Student: The target is a bacterial GIY-YIG nuclease family protein: MSCFYVYILYSSSADMYYVGSTNDIERRLSEHNRIKGKFTDRGIPWRLVYKEVFPDRSQALSRELSIKKMKSRQYIEDLISRSDRLSR

The starting binder is a nanobody: QWQLVESGGGLVQAGGSLRLSCTASGFTISSYSMGWYRQTAGNEREWVAAILYDGFTFYADSVKGRFTISRDNAKNTVYLQMNSLKPEDTAVYYCAASRTPAIFLEGGVDYWGQGTPVTVSS

Predicted structure:
């Protein structure tokens, strides 16, 4: 079964979230944490704080866009904290 | 004790419609991802539709455009509206709940209903 993911990363050094989608979270996380000699390196290290699973790429992309359209840090933090509470 | 109880299944002609309901007791669905699965004899359960706690919906390709999942948190109930039914939709339909967004994956399901049979005749 092929799975696609919507994921959220956090950088404590930048105090920022990143929302993306991929079929391979480990590879994408490694790409985010590679030193590239660019301004964005200031966010390293990024860590995975949230994920959702989807059956295909188009539905994962739709969900990624849905989350980004909220333009709300609080919404992202609610997703994360809700997942933590429910998993306990 | 938790429970999910499905209703609304039955016999319907191809091209017809049915609405399934699934009501939870013993827990509140407002914090859960909800979904519908179906199973034919001799086969594994197949995911059909999902609705996340925040209202985002997604569907298996075989049902897109024909089926609609919805939720009514005040009634602790999730629905599956099935339109343009085909004989291939014949199955036992199961309601599912997950504490996480992994409702699409069978292993991510925390609570299962007992199932309601749907038969679509040609």
């Amino acid at each position: 079964m092929s799975c696609f993911y919507v994921y959220i990363l956090y950088s404590s050094s930048a105090d920022m979230y990143y929302v993306g989608s991929t079929n391979d979270i480990e590879r994408r996380l490694s790409e985010h944490n590679r030193i590239k000699g660019k301004f964005t390196d200031r966010g390293i290290p990024w860590r995975l704080v949230y994920k959702e699973v989807f059956p295909d790429r188009s539905q994962a992309l739709s969900r990624e866009l849905s989350i980004k359209k909220m333009k709300s840090r609080q919404y992202i933090e609610d997703l994360i904290s809700r997942s933590d509470r429910l998993s306990r | 004790q938790w429970q999910l109880v499905e209703s609304g299944g039955g016999l319907v002609q191809a091209g017809g419609s049915l609405r399934l309901s699934c009501t939870a007791s013993g827990f509140t669905i407002s914090s859960y991802s909800m979904g519908w699965y179906r199973q034919t004899a001799g086969n594994e359960r197949e995911w059909v539709a999902a609705i996340l706690y925040d209202g985002f919906t997604f569907y298996a390709d075989s049902v897109k455009g024909r089926f609609t999942i919805s939720r009514d948190n005040a009634k602790n109930t999730v629905y599956l509206q099935m339109n343009s039914l085909k004989p291939e939709d014949t199955a036992v339909y199961y309601c599912a709940a997950s504490r996480t967004p992994a409702i699409f994956l069978e292993g991510g399901v925390d609570y299962w209903g007992q199932g309601t049979p749907v038969t679509v005749s040609s």

Where do they meet?

Tutor: With each chain numbered sequentially, the site covers the target's strand from Tyr50 to Phe54, the loop at Pro55, and helices bearing Gln59, Arg63, Tyr75, Leu79 and Arg82. The binder's CDR3 lies against the strand, while CDR2 mostly faces the helices. All structures and outcomes here are computed, so experiments might show something different.

Student: Does Phe58His in the binder do anything to binding at all?

Tutor: Yes, it is predicted to weaken it. In CDR2, Phe58 rests against target Phe54, Pro55 and Gln59. Histidine hydrogen-bonds to Gln59 and shifts toward target Ser62 and Arg63, while binder Phe56 loses its contacts with those two and with Phe54. The polar ring seems to unsettle the surrounding packing.

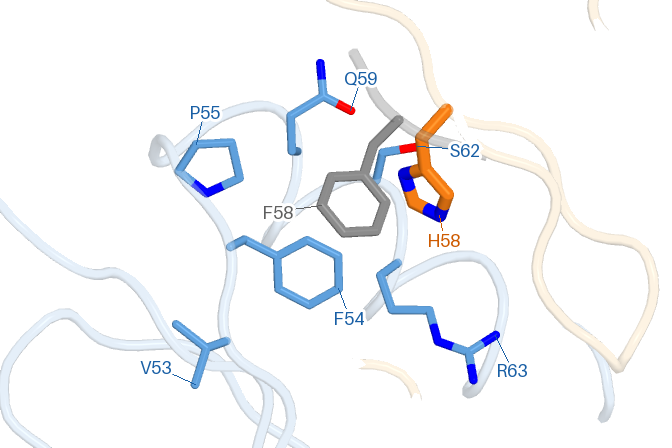
Phe58His, with the old side chain gray, the new one orange, and target residues including Phe54, Gln59 and Arg63 blue. Dashes in these pictures mark polar contacts in a single prediction; the text counts only contacts that most of the models share.

Student: Does Ser30Lys/Pro101Gln make this a weaker binder?

Tutor: Yes, far weaker in the prediction. Ser30 in CDR1 only grazes target Arg82, whereas Pro101 in CDR3 sits against target Tyr50 and Glu52. The mutant cannot be placed reliably, and neither change can be blamed alone.

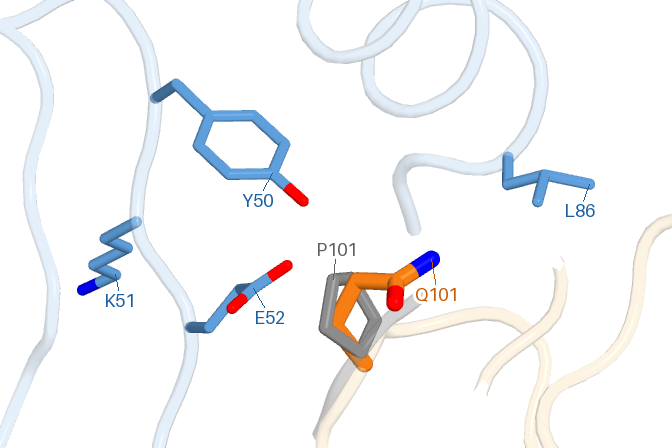
Pro101Gln beside target Tyr50, Lys51 and Glu52.

Student: Does Leu52Arg/Pro101Trp bind less or more avidly than the incumbent, the best design so far?

Tutor: Much less avidly, as modelled, with no dependable pose. Binder Leu52 lightly brushes target Glu52 and Arg63. Arginine there might repel Arg63, or tryptophan might crowd the strand where proline fits.

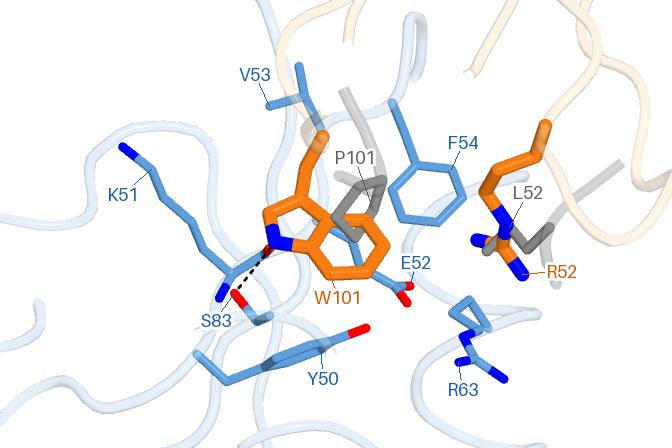
Leu52Arg/Pro101Trp with target Tyr50, Glu52 and Arg63.

Student: Does Asp54Pro/Arg99Lys affect binding?

Tutor: Yes, predicted binding falls sharply. Asp54 in CDR2 forms a salt bridge with target Arg63 and a hydrogen bond with Tyr75, while Arg99 in CDR3 touches target Leu86. Proline cannot supply aspartate's polar interactions, a plausible cause, though the changes come together and the mutant's placement is uncertain.

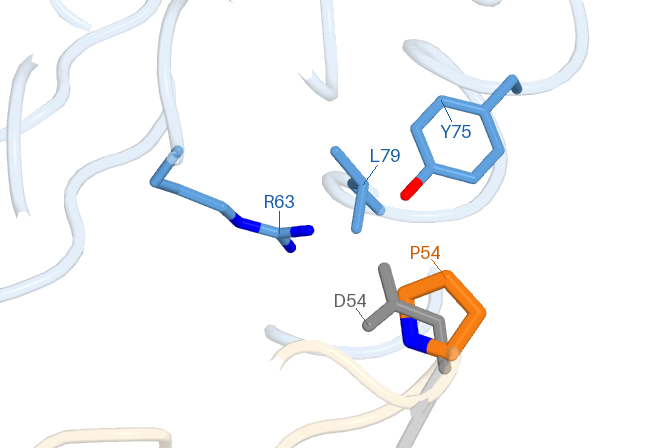
Asp54Pro laid onto the earlier design's pose, near target Arg63, Tyr75 and Leu79.

Student: I wonder whether Tyr53Arg makes it a weaker binder.

Tutor: Not weaker; predicted to be stronger, in fact. Tyr53 in CDR2 leans on target Leu79 and Arg82. Arginine still lies against Arg82 and adds a hydrogen bond to Leu79's backbone, while binder Asp54 gains packing against target Tyr75. A long hydrogen-bond donor apparently suits this helix end, despite the nearby positive charge. This mutant becomes the incumbent.

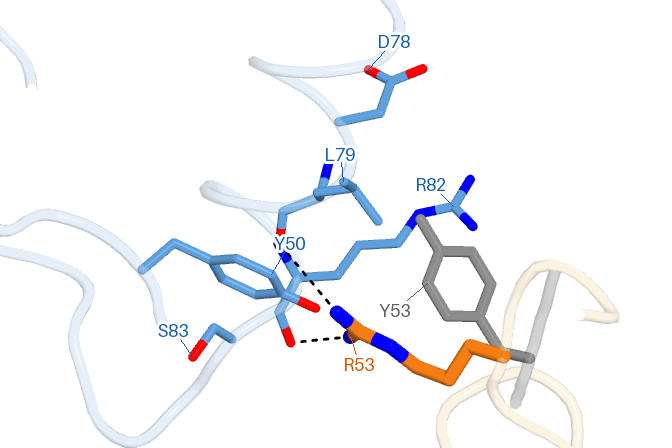
Tyr53Arg among target Asp78, Leu79 and Arg82.

Student: Is Phe58Gln/Pro101Ile less or more avid than that incumbent?

Tutor: Far less avid, by prediction. It removes both the aromatic ring against target Phe54 and Pro55 and the proline against target Tyr50 and Glu52. No trustworthy pose emerges to show what the replacements do.

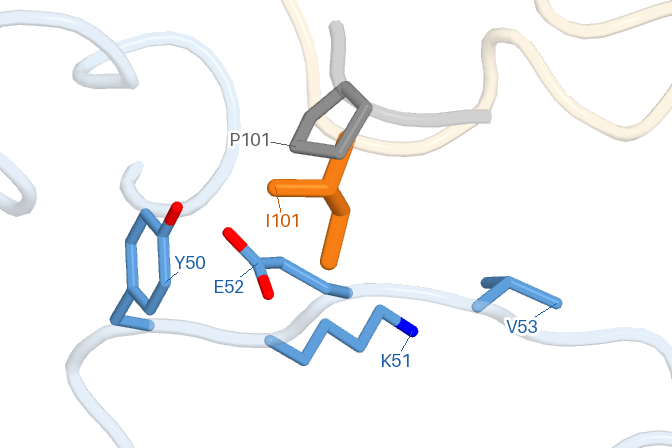
Pro101Ile next to target Tyr50, Glu52 and Val53.

Student: Does Tyr59Phe/Phe104Ile do anything to binding?

Tutor: Yes, it strengthens modelled binding, and both changes are carried forward. Binder position 59 hydrogen-bonds to target Gln59 through its backbone, so the bond survives losing the hydroxyl. In CDR3, Ile104 covers target Met1, Val53, Phe54 and Pro55, just as phenylalanine does. Framework Lys64 picks up packing against target Gln59, but such similar contacts do not reveal which change helps.

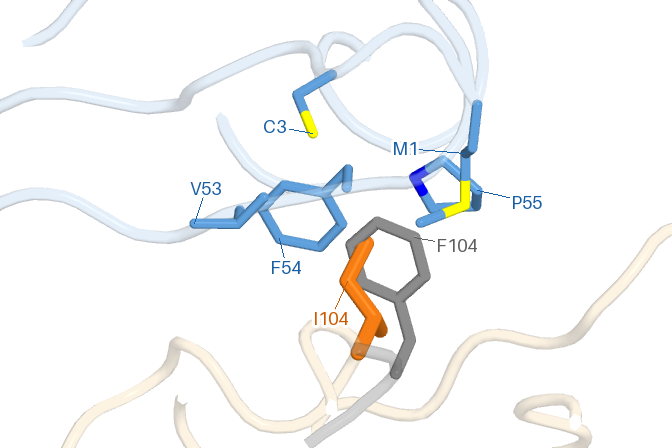
Phe104Ile with target Met1, Val53, Phe54 and Pro55.

Student: Would Ile104Pro make the binder weaker?

Tutor: Yes, it is expected to be much weaker, and its position on the target becomes unclear. Proline probably cannot cover the hydrophobic patch that isoleucine reaches, and it may also distort the loop's backbone.

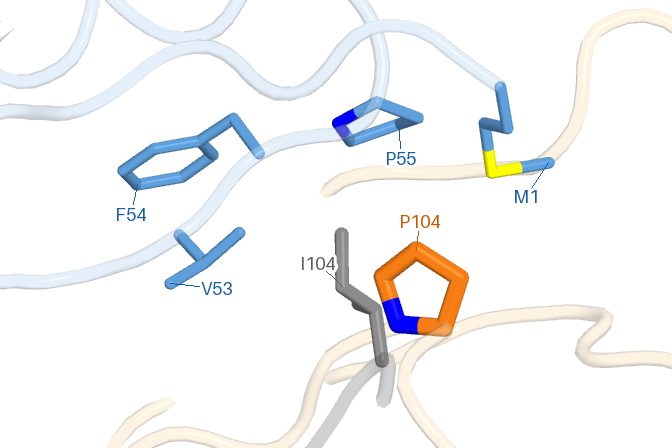
Ile104Pro facing target Met1, Val53, Phe54 and Pro55.

Student: Does Phe58Met bind less or more avidly than the incumbent?

Tutor: Less avidly, the prediction says. Methionine keeps contact with target Phe54 but gives up Pro55 and Gln59, and binder Leu52 comes away from target Arg63. Being hydrophobic seems insufficient here; taken with histidine, this suggests a need for a broad, nonpolar ring.

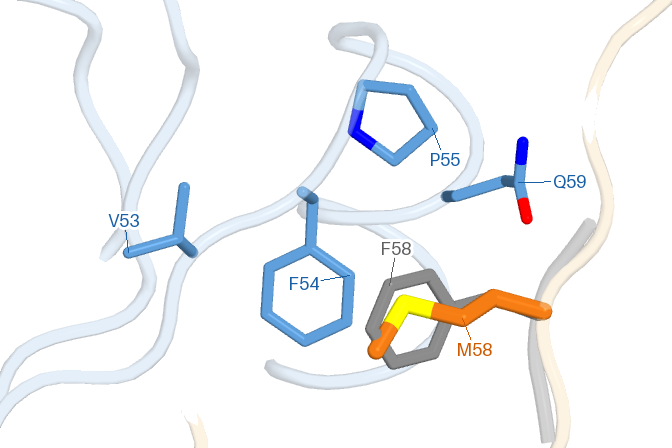
Phe58Met beside target Phe54, Pro55 and Gln59.

Student: Does Leu52Asp/Pro101Phe have any effect on binding?

Tutor: Yes, it greatly weakens computed binding. In the incumbent, binder Leu52 lies along target Arg63, and Pro101 meets target Tyr50 and Glu52. Aspartate could in principle pair with that arginine, but it gives up leucine's nonpolar surface, and phenylalanine lacks proline's compact rigidity. With no credible pose, either could be responsible.

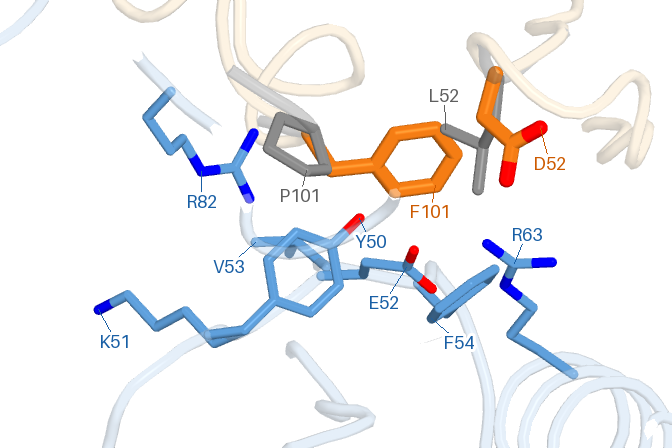
Leu52Asp/Pro101Phe laid onto the earlier design's pose, with target Tyr50, Glu52 and Arg63.

Student: Can you tell me if Phe56Arg makes it a weaker binder?

Tutor: Yes, a far weaker one as modelled, with no reliable placement. Phe56 in CDR2 nestles among target Phe54, Ser62, Arg63 and Ser66. Arginine likely sacrifices that aromatic packing while bringing a like charge toward Arg63.

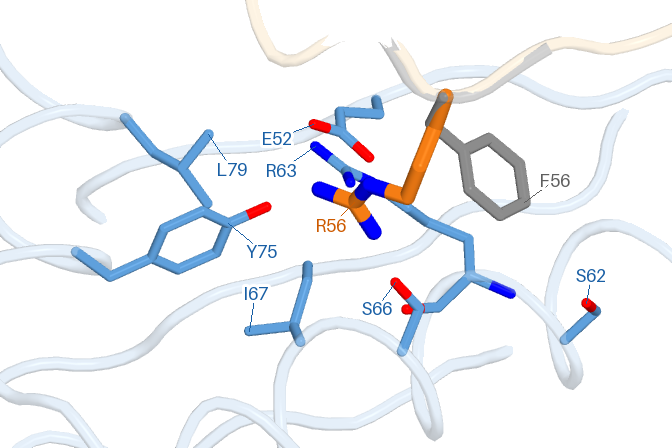
Phe56Arg laid onto the earlier design's pose, among target Ser62, Arg63 and Ser66.

Student: Does Asp54Glu bind less or more avidly than the incumbent?

Tutor: Much less avidly, according to the prediction. Glutamate keeps the salt bridge to target Arg63 and adds one to Arg82, but it loses the hydrogen bond to target Tyr75 and approaches the negative charge of target Glu52. Binder Arg53 also loses its bond to target Leu79, and binder Phe56 leaves target Ser66. One extra methylene seems enough to disturb the neighbours, so length appears to matter even when the charge is kept.

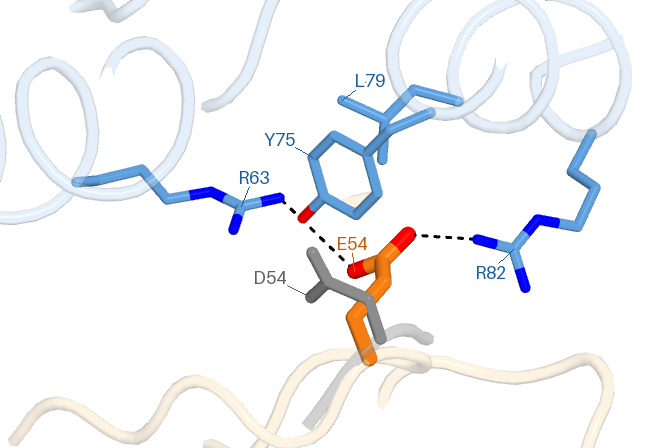
Asp54Glu with target Arg63, Tyr75, Leu79 and Arg82.

Student: Does Ile29Phe/Gly108Ala do anything to binding at all?

Tutor: Yes, it is predicted to strengthen it, and this mutant becomes the incumbent. Neither position 29 in CDR1 nor position 108 in CDR3 touches the target consistently, before or after. Elsewhere, binder Ala102 gains contact with target Val53, while binder Asp54 loses its packing against target Tyr75. The changes may steady the loops, but the contacts do not really explain the gain or assign it to either one.

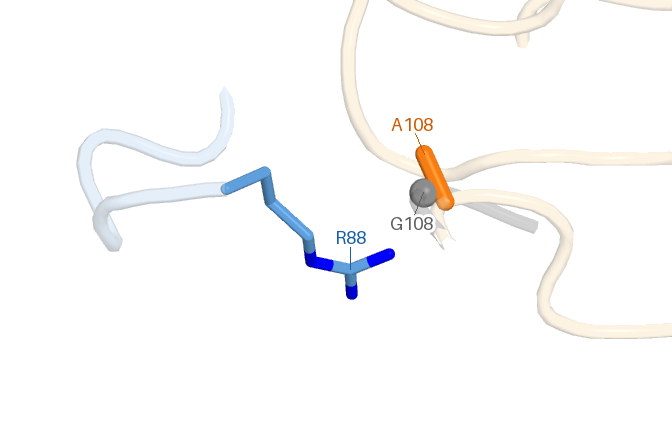
Gly108Ala with target Arg88.

Student: Would Phe58Glu/Arg99Thr make the binder weaker?

Tutor: Yes, far weaker by computation, and the pose is unresolved. Binder Arg99 now touches target Asp84, which the shorter threonine may not reach. Glutamate at 58 replaces the ring against target Phe54 and Pro55 with a charge, probably a poor match for that nonpolar surface, though the two effects cannot be separated.

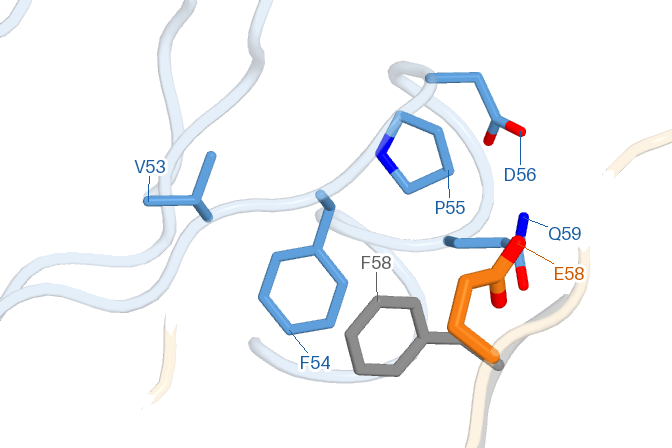
Phe58Glu laid onto the earlier design's pose, near target Phe54, Pro55 and Asp56.

Student: Is Phe58Met/Ile104Phe less or more avid than the incumbent?

Tutor: Far less avid, as predicted. Met58 again reaches only target Phe54, and Phe104 keeps target Val53, Phe54 and Pro55 but loses Met1. Binder Pro101 loses both its contact with target Tyr50 and a backbone-to-backbone hydrogen bond with Val53, and binder Arg53 lets go of target Leu79. The drop is larger than for Phe58Met alone, hinting that isoleucine is preferable at 104, though the incumbent has changed in between.

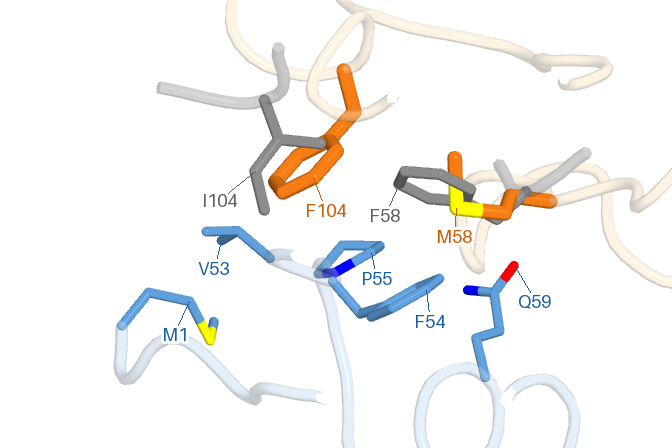
Phe58Met/Ile104Phe with target Met1, Val53, Phe54, Pro55 and Gln59.

Student: Does Pro101Lys/Asp110Tyr affect binding?

Tutor: Yes, modelled binding weakens greatly. Lys101 keeps proline's contacts with target Tyr50, Glu52 and Val53 and adds Lys51. In CDR3, Asp110 has no lasting contact, and tyrosine there only skims target Arg88. The losses lie elsewhere: binder Arg53 drops a hydrogen bond to target Arg82's backbone, and binder Leu105 leaves target Val53. Proline's rigidity may help position the loop, but its share is not isolated.

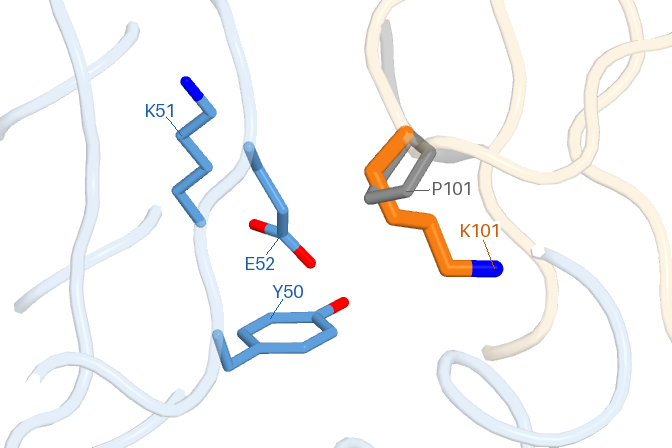
Pro101Lys beside target Tyr50, Lys51 and Glu52.

Student: Which design comes out best overall?

Tutor: The one carrying Ile29Phe/Tyr53Arg/Tyr59Phe/Phe104Ile/Gly108Ala. It is predicted to bind far better than the starting design, with a confidently modelled interface. Its sequence is: QWQLVESGGGLVQAGGSLRLSCTASGFTFSSYSMGWYRQTAGNEREWVAAILRDGFTFFADSVKGRFTISRDNAKNTVYLQMNSLKPEDTAVYYCAASRTPAIILEGAVDYWGQGTPVTVSS

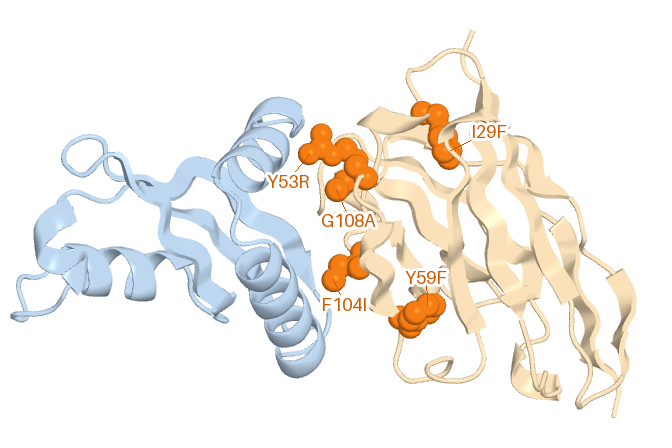
The whole final complex, with the target pale blue, the binder pale orange, and side chains that differ from the start as orange spheres.

Student: So what does this target want from a binder?

Tutor: The predictions favor nonpolar cover over target Val53, Phe54 and Pro55, supplied by phenylalanines at binder positions 56 and 58 and a hydrophobic side chain such as isoleucine at 104. Beside that patch, they favor a short acid at binder position 54 to engage target Arg63 and Tyr75, and arginine at binder position 53 to reach the backbone of target Leu79 and Arg82. They also favor keeping Pro101 against the target's strand, since every mutant replacing it fares far worse, although each carries a second change.

They disfavor polar or flexible replacements for binder Phe58, a positive charge at 56, a longer acid at 54 and proline at 104. An added hydrogen bond or salt bridge does not appear to pay when the neighbouring residues lose their fit.